User: What is the target, and where does the binder sit?

Reply: It is a protein tyrosine phosphatase from Burkholderiaceae, possibly a single domain of a longer protein. The site spans a helix near its C-terminus, neighbouring strands and loops, and its N-terminus. All structures and outcomes here are a model's predictions, unverified by experiment.

User: The target sequence is: MIRNILVVCTGNLYRSPIAEALLQASLPDCEVRSAGLHAALGTLAPAVLKDMFAAQGLSRPHWAPWQIGAADVARADLLLVMEAAQKRELEKRFPAASGKTFLYGASAGGDIEDPHGGSVEMLRNCFEQIRSCVPGWVKRVDALNGARQHD

The starting 68-residue minibinder is: NSKGVSFSSLFRDARALEKKSKNPKVSRVYKAFLKPVFEGELDEDDPEVIATLKAFDDEVKKLAKEDN

Computed backbone of the complex, before any changes:
Amino acid sequence: MIRNILVVCTGNLYRSPIAEALLQASLPDCEVRSAGLHAALGTLAPAVLKDMFAAQGLSRPHWAPWQIGAADVARADLLLVMEAAQKRELEKRFPAASGKTFLYGASAGGDIEDPHGGSVEMLRNCFEQIRSCVPGWVKRVDALNGARQHD
Amino acid sequence: NSKGVSFSSLFRDARALEKKSKNPKVSRVYKAFLKPVFEGELDEDDPEVIATLKAFDDEVKKLAKEDN
Repeated sequence: MIRNILVVCTGNLYRSPIAEALLQASLPDCEVRSAGLHAALGTLAPAVLKDMFAAQGLSRPHWAPWQIGAADVARADLLLVMEAAQKRELEKRFPAASGKTFLYGASAGGDIEDPHGGSVEMLRNCFEQIRSCVPGWVKRVDALNGARQHD
Repeated sequence: NSKGVSFSSLFRDARALEKKSKNPKVSRVYKAFLKPVFEGELDEDDPEVIATLKAFDDEVKKLAKEDN
């Protein structure tokens, strides 16, 4: 059973928190968390992102950026990265990630661009792009977990 | 072969073996099962999906012989 899903971006400020919250809402039987390859430790959650979450009824129990470590990789049943370069870096740094790490945005044309330092419109577009990938991930996880089928 | 074997049943067995086994071939079979699921279109009638199930079944049978 896929139970532990880890979503990874660079800073753990925008992309992976969005995907974490959206996936967790749609996969109540999983534990969905997020982390950064180079986490922006000590950075407060962006106010504009918190406002967007509140507007959509989304929440996270913990907003502090998390630096990914070997224990996180080992615990995860599935790792999802925002960029192909992040997949390569993650697997090089943590060989145990190899074979269970996939590109989150593959169904949406590949990499999901970092909205950090961009406009509110850019962040909104990033949010919607991440949301559009959720049904595909839910379908695949449910198929492996046997949600519609018993052996 | 693939008739009477479910996707989730094969996955559950592979995951259980991967967690307990010291044989690196088991981890390789487990990871080979994930790739077409997460990188391909999920269609149980897809020839690539069927080929993955057959390769998994063959490898599991081979690993069972090696453990005896």

How do I tell their residues apart?

Reply: Met1, Ile2 and everything numbered 77 or higher belong to the target. All other residues we discuss are the binder's. Each candidate is compared with the reference, the best design so far.

User: Predict the outcome of Ser8Ala/Phe11Met/Pro36Phe on complex formation.

Reply: Complex formation is predicted to be strongly favoured, making this the reference. In helix 1, Ser8 only grazes the target, whereas Ala8 forms a backbone-to-backbone hydrogen bond with Ala143. Met11 inherits phenylalanine's contacts with Met1, Ile2 and Leu144, while Lys31 loses its hydrogen bond to Ser98. Position 36 makes no lasting contact, but removing proline may steady helix 2. No mutation can take sole credit.

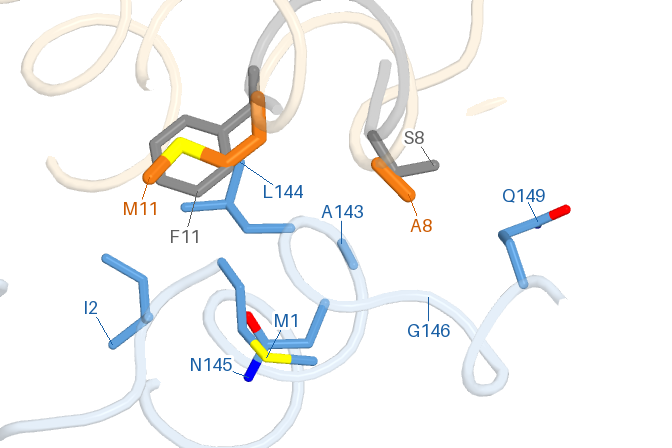
Phe11Met and Ser8Ala near target Met1, Ile2, Ala143 and Leu144, with old side chains gray, new ones orange and target residues blue. The close-ups each come from a single predicted structure, whose polar contacts are dashed; the text follows the consensus of the predictions, so the two can differ.

User: Does Ala8Ser/Leu34Val/Leu42Arg compromise recognition of the target?

Reply: Yes, predicted recognition suffers badly. Ser8 loses the Ala143 hydrogen bond, and the shorter Val34 keeps Phe102 but no longer reaches Lys100. Loop residue Leu42 touches Lys139 and Arg140; arginine abandons both, perhaps repelled by their positive charges.

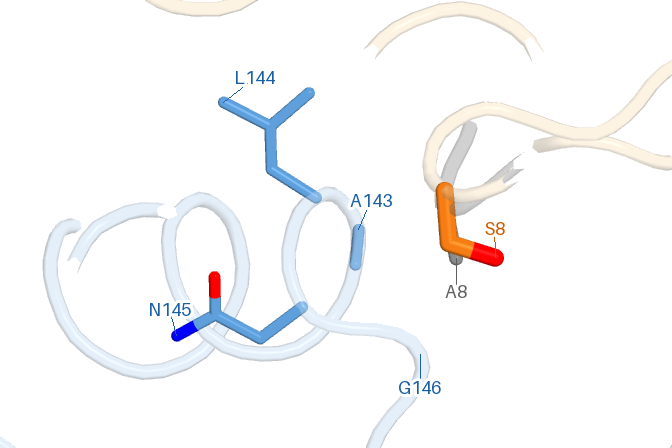
Ala8Ser beside target Ala143, Leu144, Asn145 and Gly146.

User: Does Arg15Lys/Phe38Asp/Glu39Gln weaken or strengthen binding?

Reply: It is predicted to weaken it greatly, leaving no reliable pose. In the reference, Arg15 forms a salt bridge with Asp77, Glu39 rests on Phe102, and Phe38 nestles among Leu78, Phe102, Trp137, Arg140 and Leu144. Putting aspartate into that largely hydrophobic pocket is the likeliest problem.

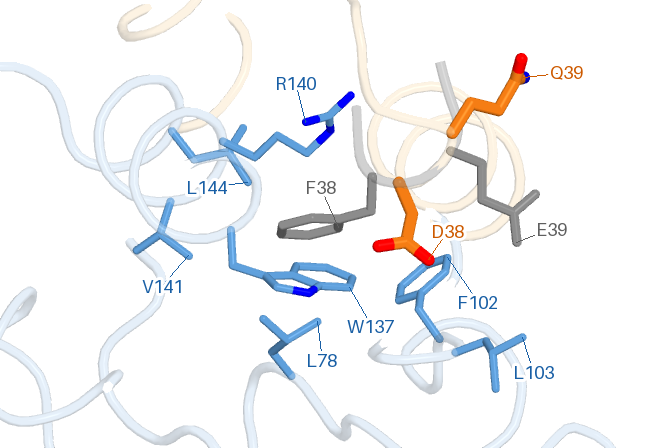
Phe38Asp and Glu39Gln, laid onto the reference's pose, near target Leu78, Phe102, Trp137 and Arg140.

User: With Phe33Leu/Leu34His, is binding tightened or loosened?

Reply: Much loosened, by the look of the prediction, and the binder cannot be placed with confidence. In helix 2, Phe33 normally covers Leu144, while Leu34 lies against Lys100 and Phe102. A smaller leucine and a more polar histidine may seal those surfaces poorly.

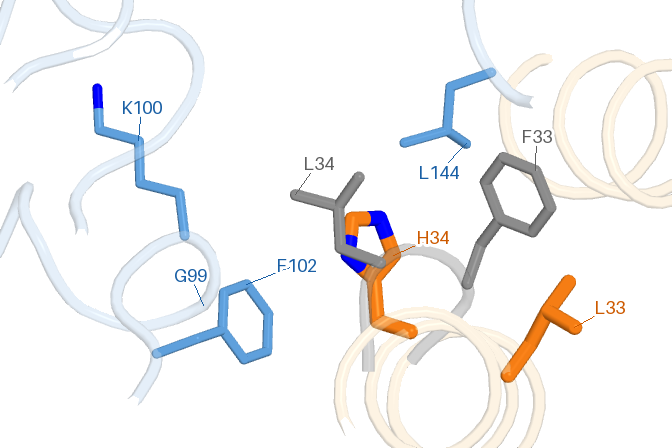
Leu34His and Phe33Leu near target Lys100, Phe102 and Leu144.

User: I only have budget for variants that improve binding. Does Met11Gln/Arg15Met qualify?

Reply: It doesn't; predicted binding goes down. Gln11 keeps Leu144 but loses Met1 and Ile2, suggesting that a polar amide suits this greasy patch poorly. Met15 trades the Asp77 salt bridge for contact with Met1.

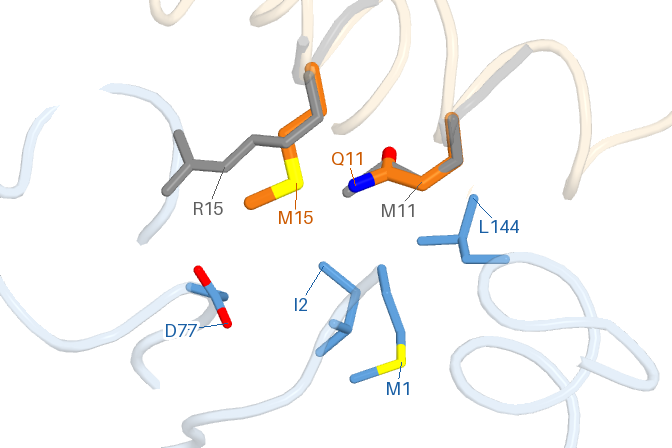
Met11Gln and Arg15Met beside target Met1, Ile2, Asp77 and Leu144.

User: How does Arg15Met/Phe38Tyr/Glu39Val affect complex formation?

Reply: It is predicted to be heavily disfavoured, with no dependable pose. Met15 cannot form the Asp77 salt bridge, Val39 puts a short branched group by Phe102, and Tyr38 adds a hydroxyl that the pocket may not accommodate. Arg15Met also appears in the previous, milder setback, so suspicion falls on the other two.

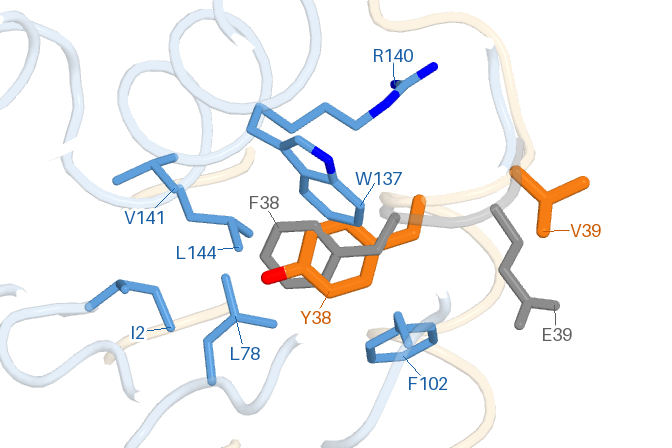
Phe38Tyr and Glu39Val near target Leu78, Phe102, Trp137 and Leu144.

User: Does Lys3Asn/Arg15Tyr/Val29Met compromise recognition?

Reply: No, predicted recognition improves, and this becomes the reference. Tyr15 gives up the salt bridge and merely brushes Met1 and Asp77. Positions 3 and 29 have no stable target contact before or after. The contacts don't explain the gain, but the salt bridge appears dispensable.

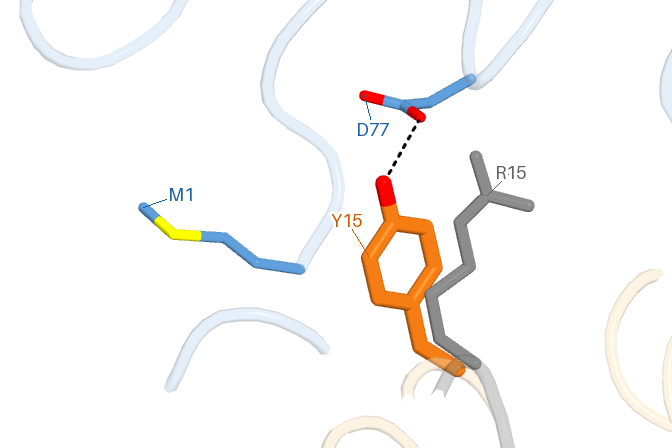
Arg15Tyr beside target Met1 and Asp77.

User: Does Ala8Pro/Leu34Ile weaken or strengthen binding?

Reply: It weakens predicted binding sharply. Pro8 touches Ala143 and Gly146 but loses the backbone hydrogen bond; proline has no amide hydrogen to donate. Ile34, like valine earlier, keeps Phe102 and loses Lys100, so branching near the backbone may be unsuitable there. Phe38's added contact with Val141 does not compensate.

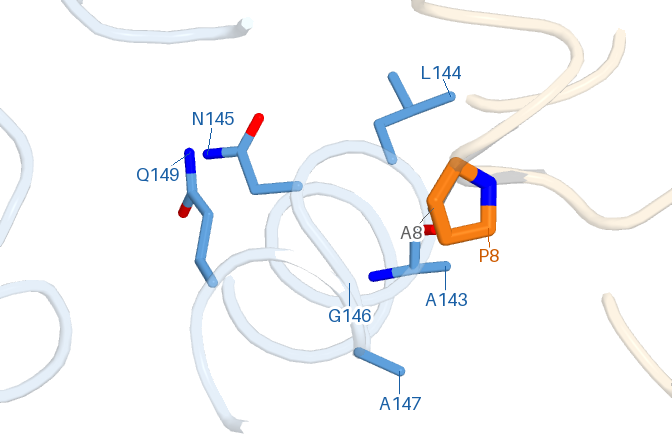
Ala8Pro beside target Ala143, Leu144 and Gly146.

User: With Lys35Arg/Phe38Arg/Glu39Asp, is binding tightened or loosened?

Reply: Considerably loosened in the model, which finds no convincing arrangement. Lys35 only skims Phe102 and Glu39 leans on it, and both replacements preserve charge. Arg38 is the probable culprit, bringing a positive charge into a hydrophobic pocket next to Arg140.

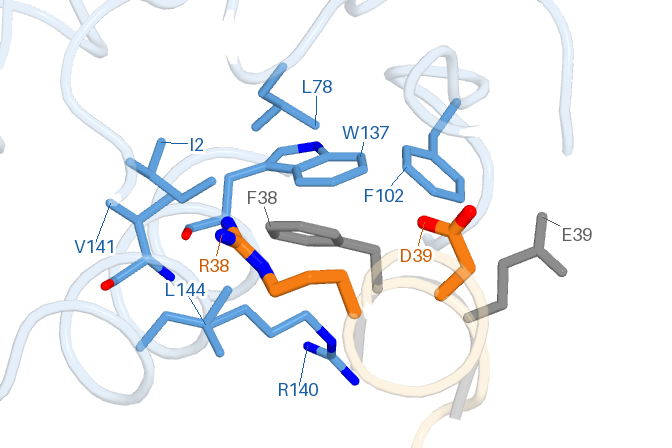
Phe38Arg and Glu39Asp, laid onto the reference's pose, near target Phe102, Trp137 and Arg140.

User: Does Ala8Gln/Met11Leu/Val37Glu earn a place in my budget?

Reply: It doesn't; predicted binding drops steeply and the pose becomes uncertain. Val37 normally touches Leu144 while its backbone hydrogen-bonds to Arg140, so glutamate puts charge against a nonpolar surface. Gln8 could crowd the approach to Ala143, and Leu11 may fit Met1 and Ile2 differently. Their effects cannot be separated.

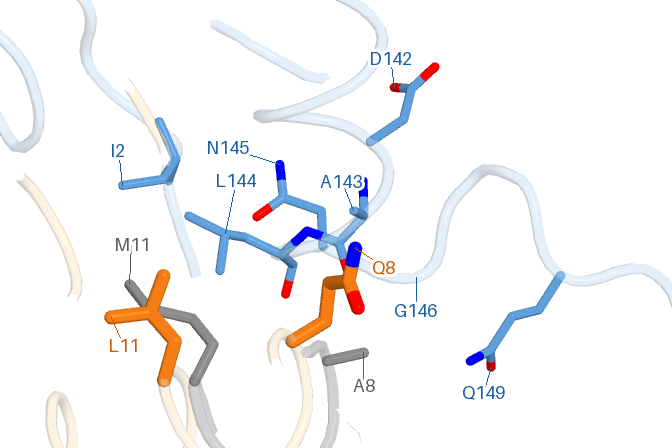
Ala8Gln and Met11Leu, laid onto the reference's pose, near target Ile2, Ala143 and Leu144.

User: Predict the outcome of Tyr15Ile/Glu39Lys/Leu42Lys on complex formation.

Reply: It is predicted to be strongly disfavoured. Ile15 just grazes Met1, and Lys39 still touches Phe102. Lys42 loses leucine's packing against Lys139 and Arg140, despite a new salt bridge from Asp43 to Lys139. As with arginine at 42, positive charge seems unwelcome beside these basic residues.

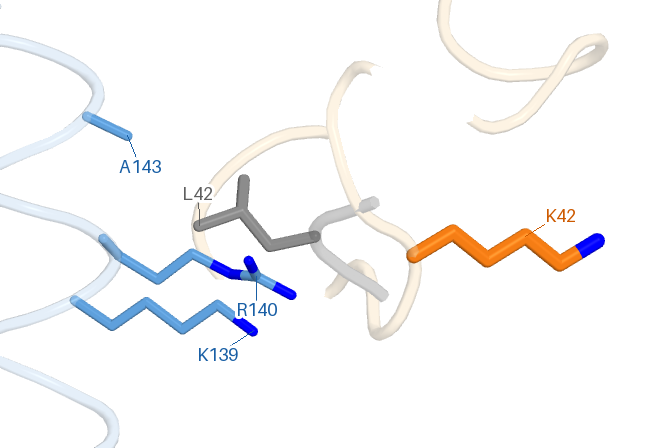
Leu42Lys near target Lys139, Arg140 and Ala143.

User: Does Phe33Val/Val37Ser/Gly40Gln compromise recognition?

Reply: Yes, severely, according to the prediction. Val33 no longer reaches Leu144. Ser37 still touches it, but positions 37 and 40 both lose their backbone hydrogen bonds to Arg140, although Phe38 gains one. Leu42 also comes away from the target. Glycine may permit a turn that glutamine cannot easily adopt.

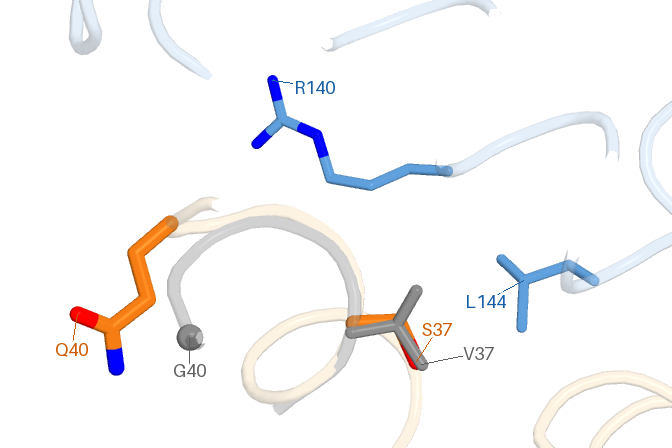
Val37Ser and Gly40Gln beside target Arg140 and Leu144.

User: Does Phe7Arg/Phe33Asp/Phe38Tyr weaken or strengthen binding?

Reply: It is expected to weaken it drastically, and no trustworthy pose emerges. Phe7 on Ala143 and Phe33 on Leu144 both give way to charged residues, while the pocket again receives tyrosine. Losing so much nonpolar contact plausibly explains the result.

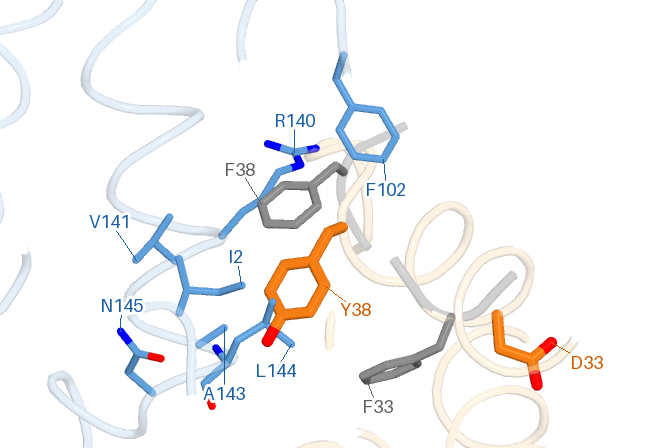
Phe38Tyr and Phe33Asp, laid onto the reference's pose, near target Phe102, Arg140 and Leu144.

User: With Tyr15Ile/Glu39Tyr, is binding tightened or loosened?

Reply: Markedly loosened, going by the model. Ile15 loses the faint Asp77 contact, Met11 slips off Met1, and Tyr39 touches Phe102 as glutamate does. These small shifts hardly explain so large a drop, and either mutation could be responsible.

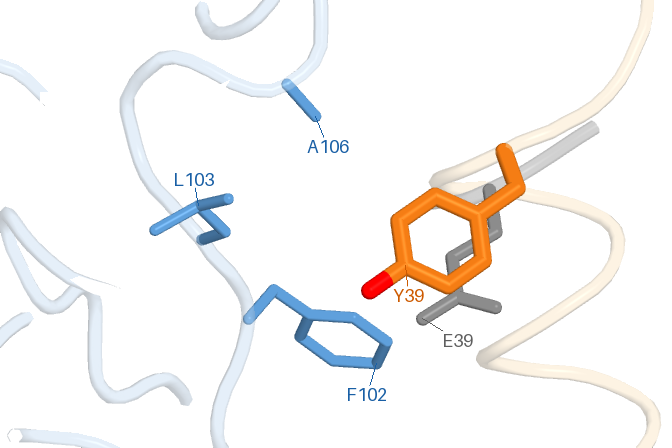
Glu39Tyr beside target Phe102, Leu103 and Ala106.

User: On my budget, does Val37Ala/Thr52Lys qualify?

Reply: It qualifies; predicted binding goes up, and this becomes the reference. Ala37 keeps both the Leu144 contact and the backbone bond to Arg140. Phe7 now reaches Leu144 and Phe38's backbone bonds to Arg140, though Leu34 leaves Phe102. The smaller alanine may let the binder settle closer. Position 52, in helix 3, makes no persistent target contact, but could contribute indirectly.

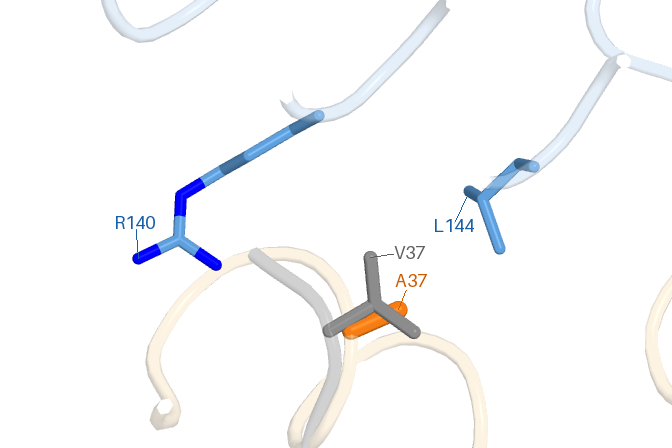
Val37Ala beside target Arg140 and Leu144.

User: What does Asp13Ser/Tyr15Arg/Lys19Glu do to complex formation?

Reply: It is predicted to leave it essentially unaffected, so the reference stays. Arg15 restores the Asp77 salt bridge and hydrogen-bonds to Met1's backbone, while positions 13 and 19 stay clear of the interface. Exposed polar contacts may gain little because water competes for them.

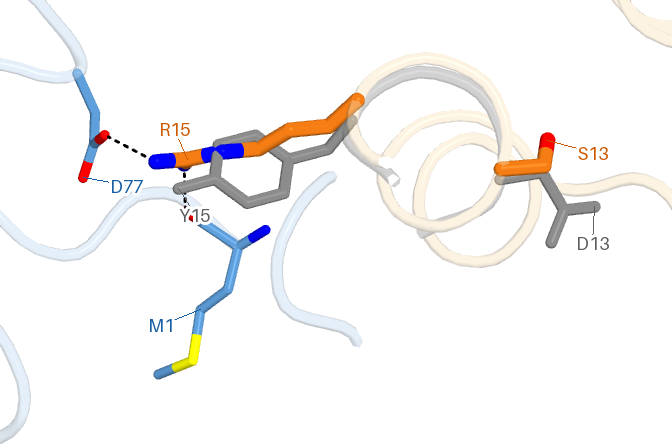
Tyr15Arg and Asp13Ser, with target Met1 and Asp77.

User: Does Ala8Ser/Met11Phe/Val60Ile compromise recognition?

Reply: No, predicted recognition is about the same, and the reference stands. This time Ser8 keeps the backbone bond to Ala143, so that bond does not require alanine. Phe11 covers Met1, Ile2 and Leu144 as methionine does, Leu34 regains Phe102, and position 60 stays off the target. Reverting positions 8 and 11 so cheaply hints that Pro36Phe drove the first gain, though it is never tested alone.

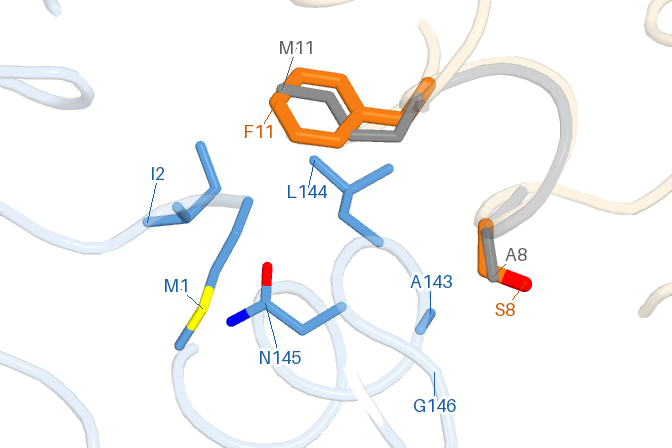
Met11Phe and Ala8Ser near target Met1, Ile2, Ala143 and Leu144.

User: Which design comes out best overall?

Reply: The one carrying Lys3Asn/Ser8Ala/Phe11Met/Arg15Tyr/Val29Met/Pro36Phe/Val37Ala/Thr52Lys. It is predicted to bind far better than the starting design, with a confidently modelled interface.

Its sequence is: NSNGVSFASLMRDAYALEKKSKNPKVSRMYKAFLKFAFEGELDEDDPEVIAKLKAFDDEVKKLAKEDN

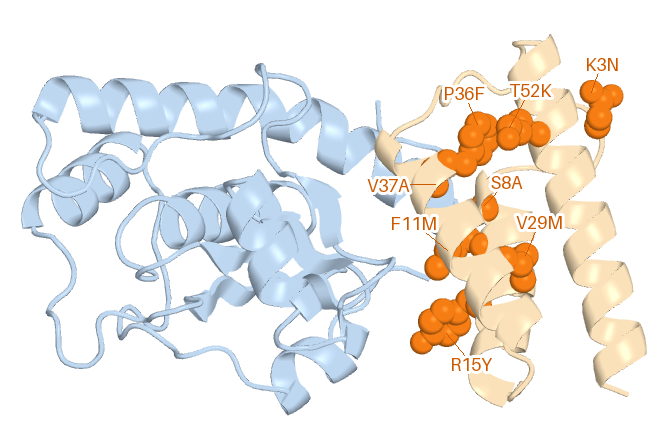
The final complex, with the target pale blue, the binder pale orange and side chains that differ from the start as orange spheres.

User: So what does this target want from a binder?

Reply: The predictions favour a hydrophobic interface centred on Phe38, in the pocket formed by Ile2, Leu78, Phe102, Trp137, Arg140 and Leu144. Around it they favour Phe7 and Phe33 against Leu144, methionine or phenylalanine at 11, and leucine at 34 and 42.

They also favour small residues where the backbone binds: alanine or serine at 8 beside Ala143, and Ala37 and Gly40 beside Arg140. Position 15 accepts tyrosine or arginine. Glu39 is best kept, since every candidate replacing it fares much worse, and Phe36 is worth retaining over proline.

They argue against charge or a hydroxyl at 38, polar groups at 11, 33 or 37, valine or isoleucine at 34, proline at 8, and positive charge at 42. Because every candidate combines mutations, each of these preferences remains an inference.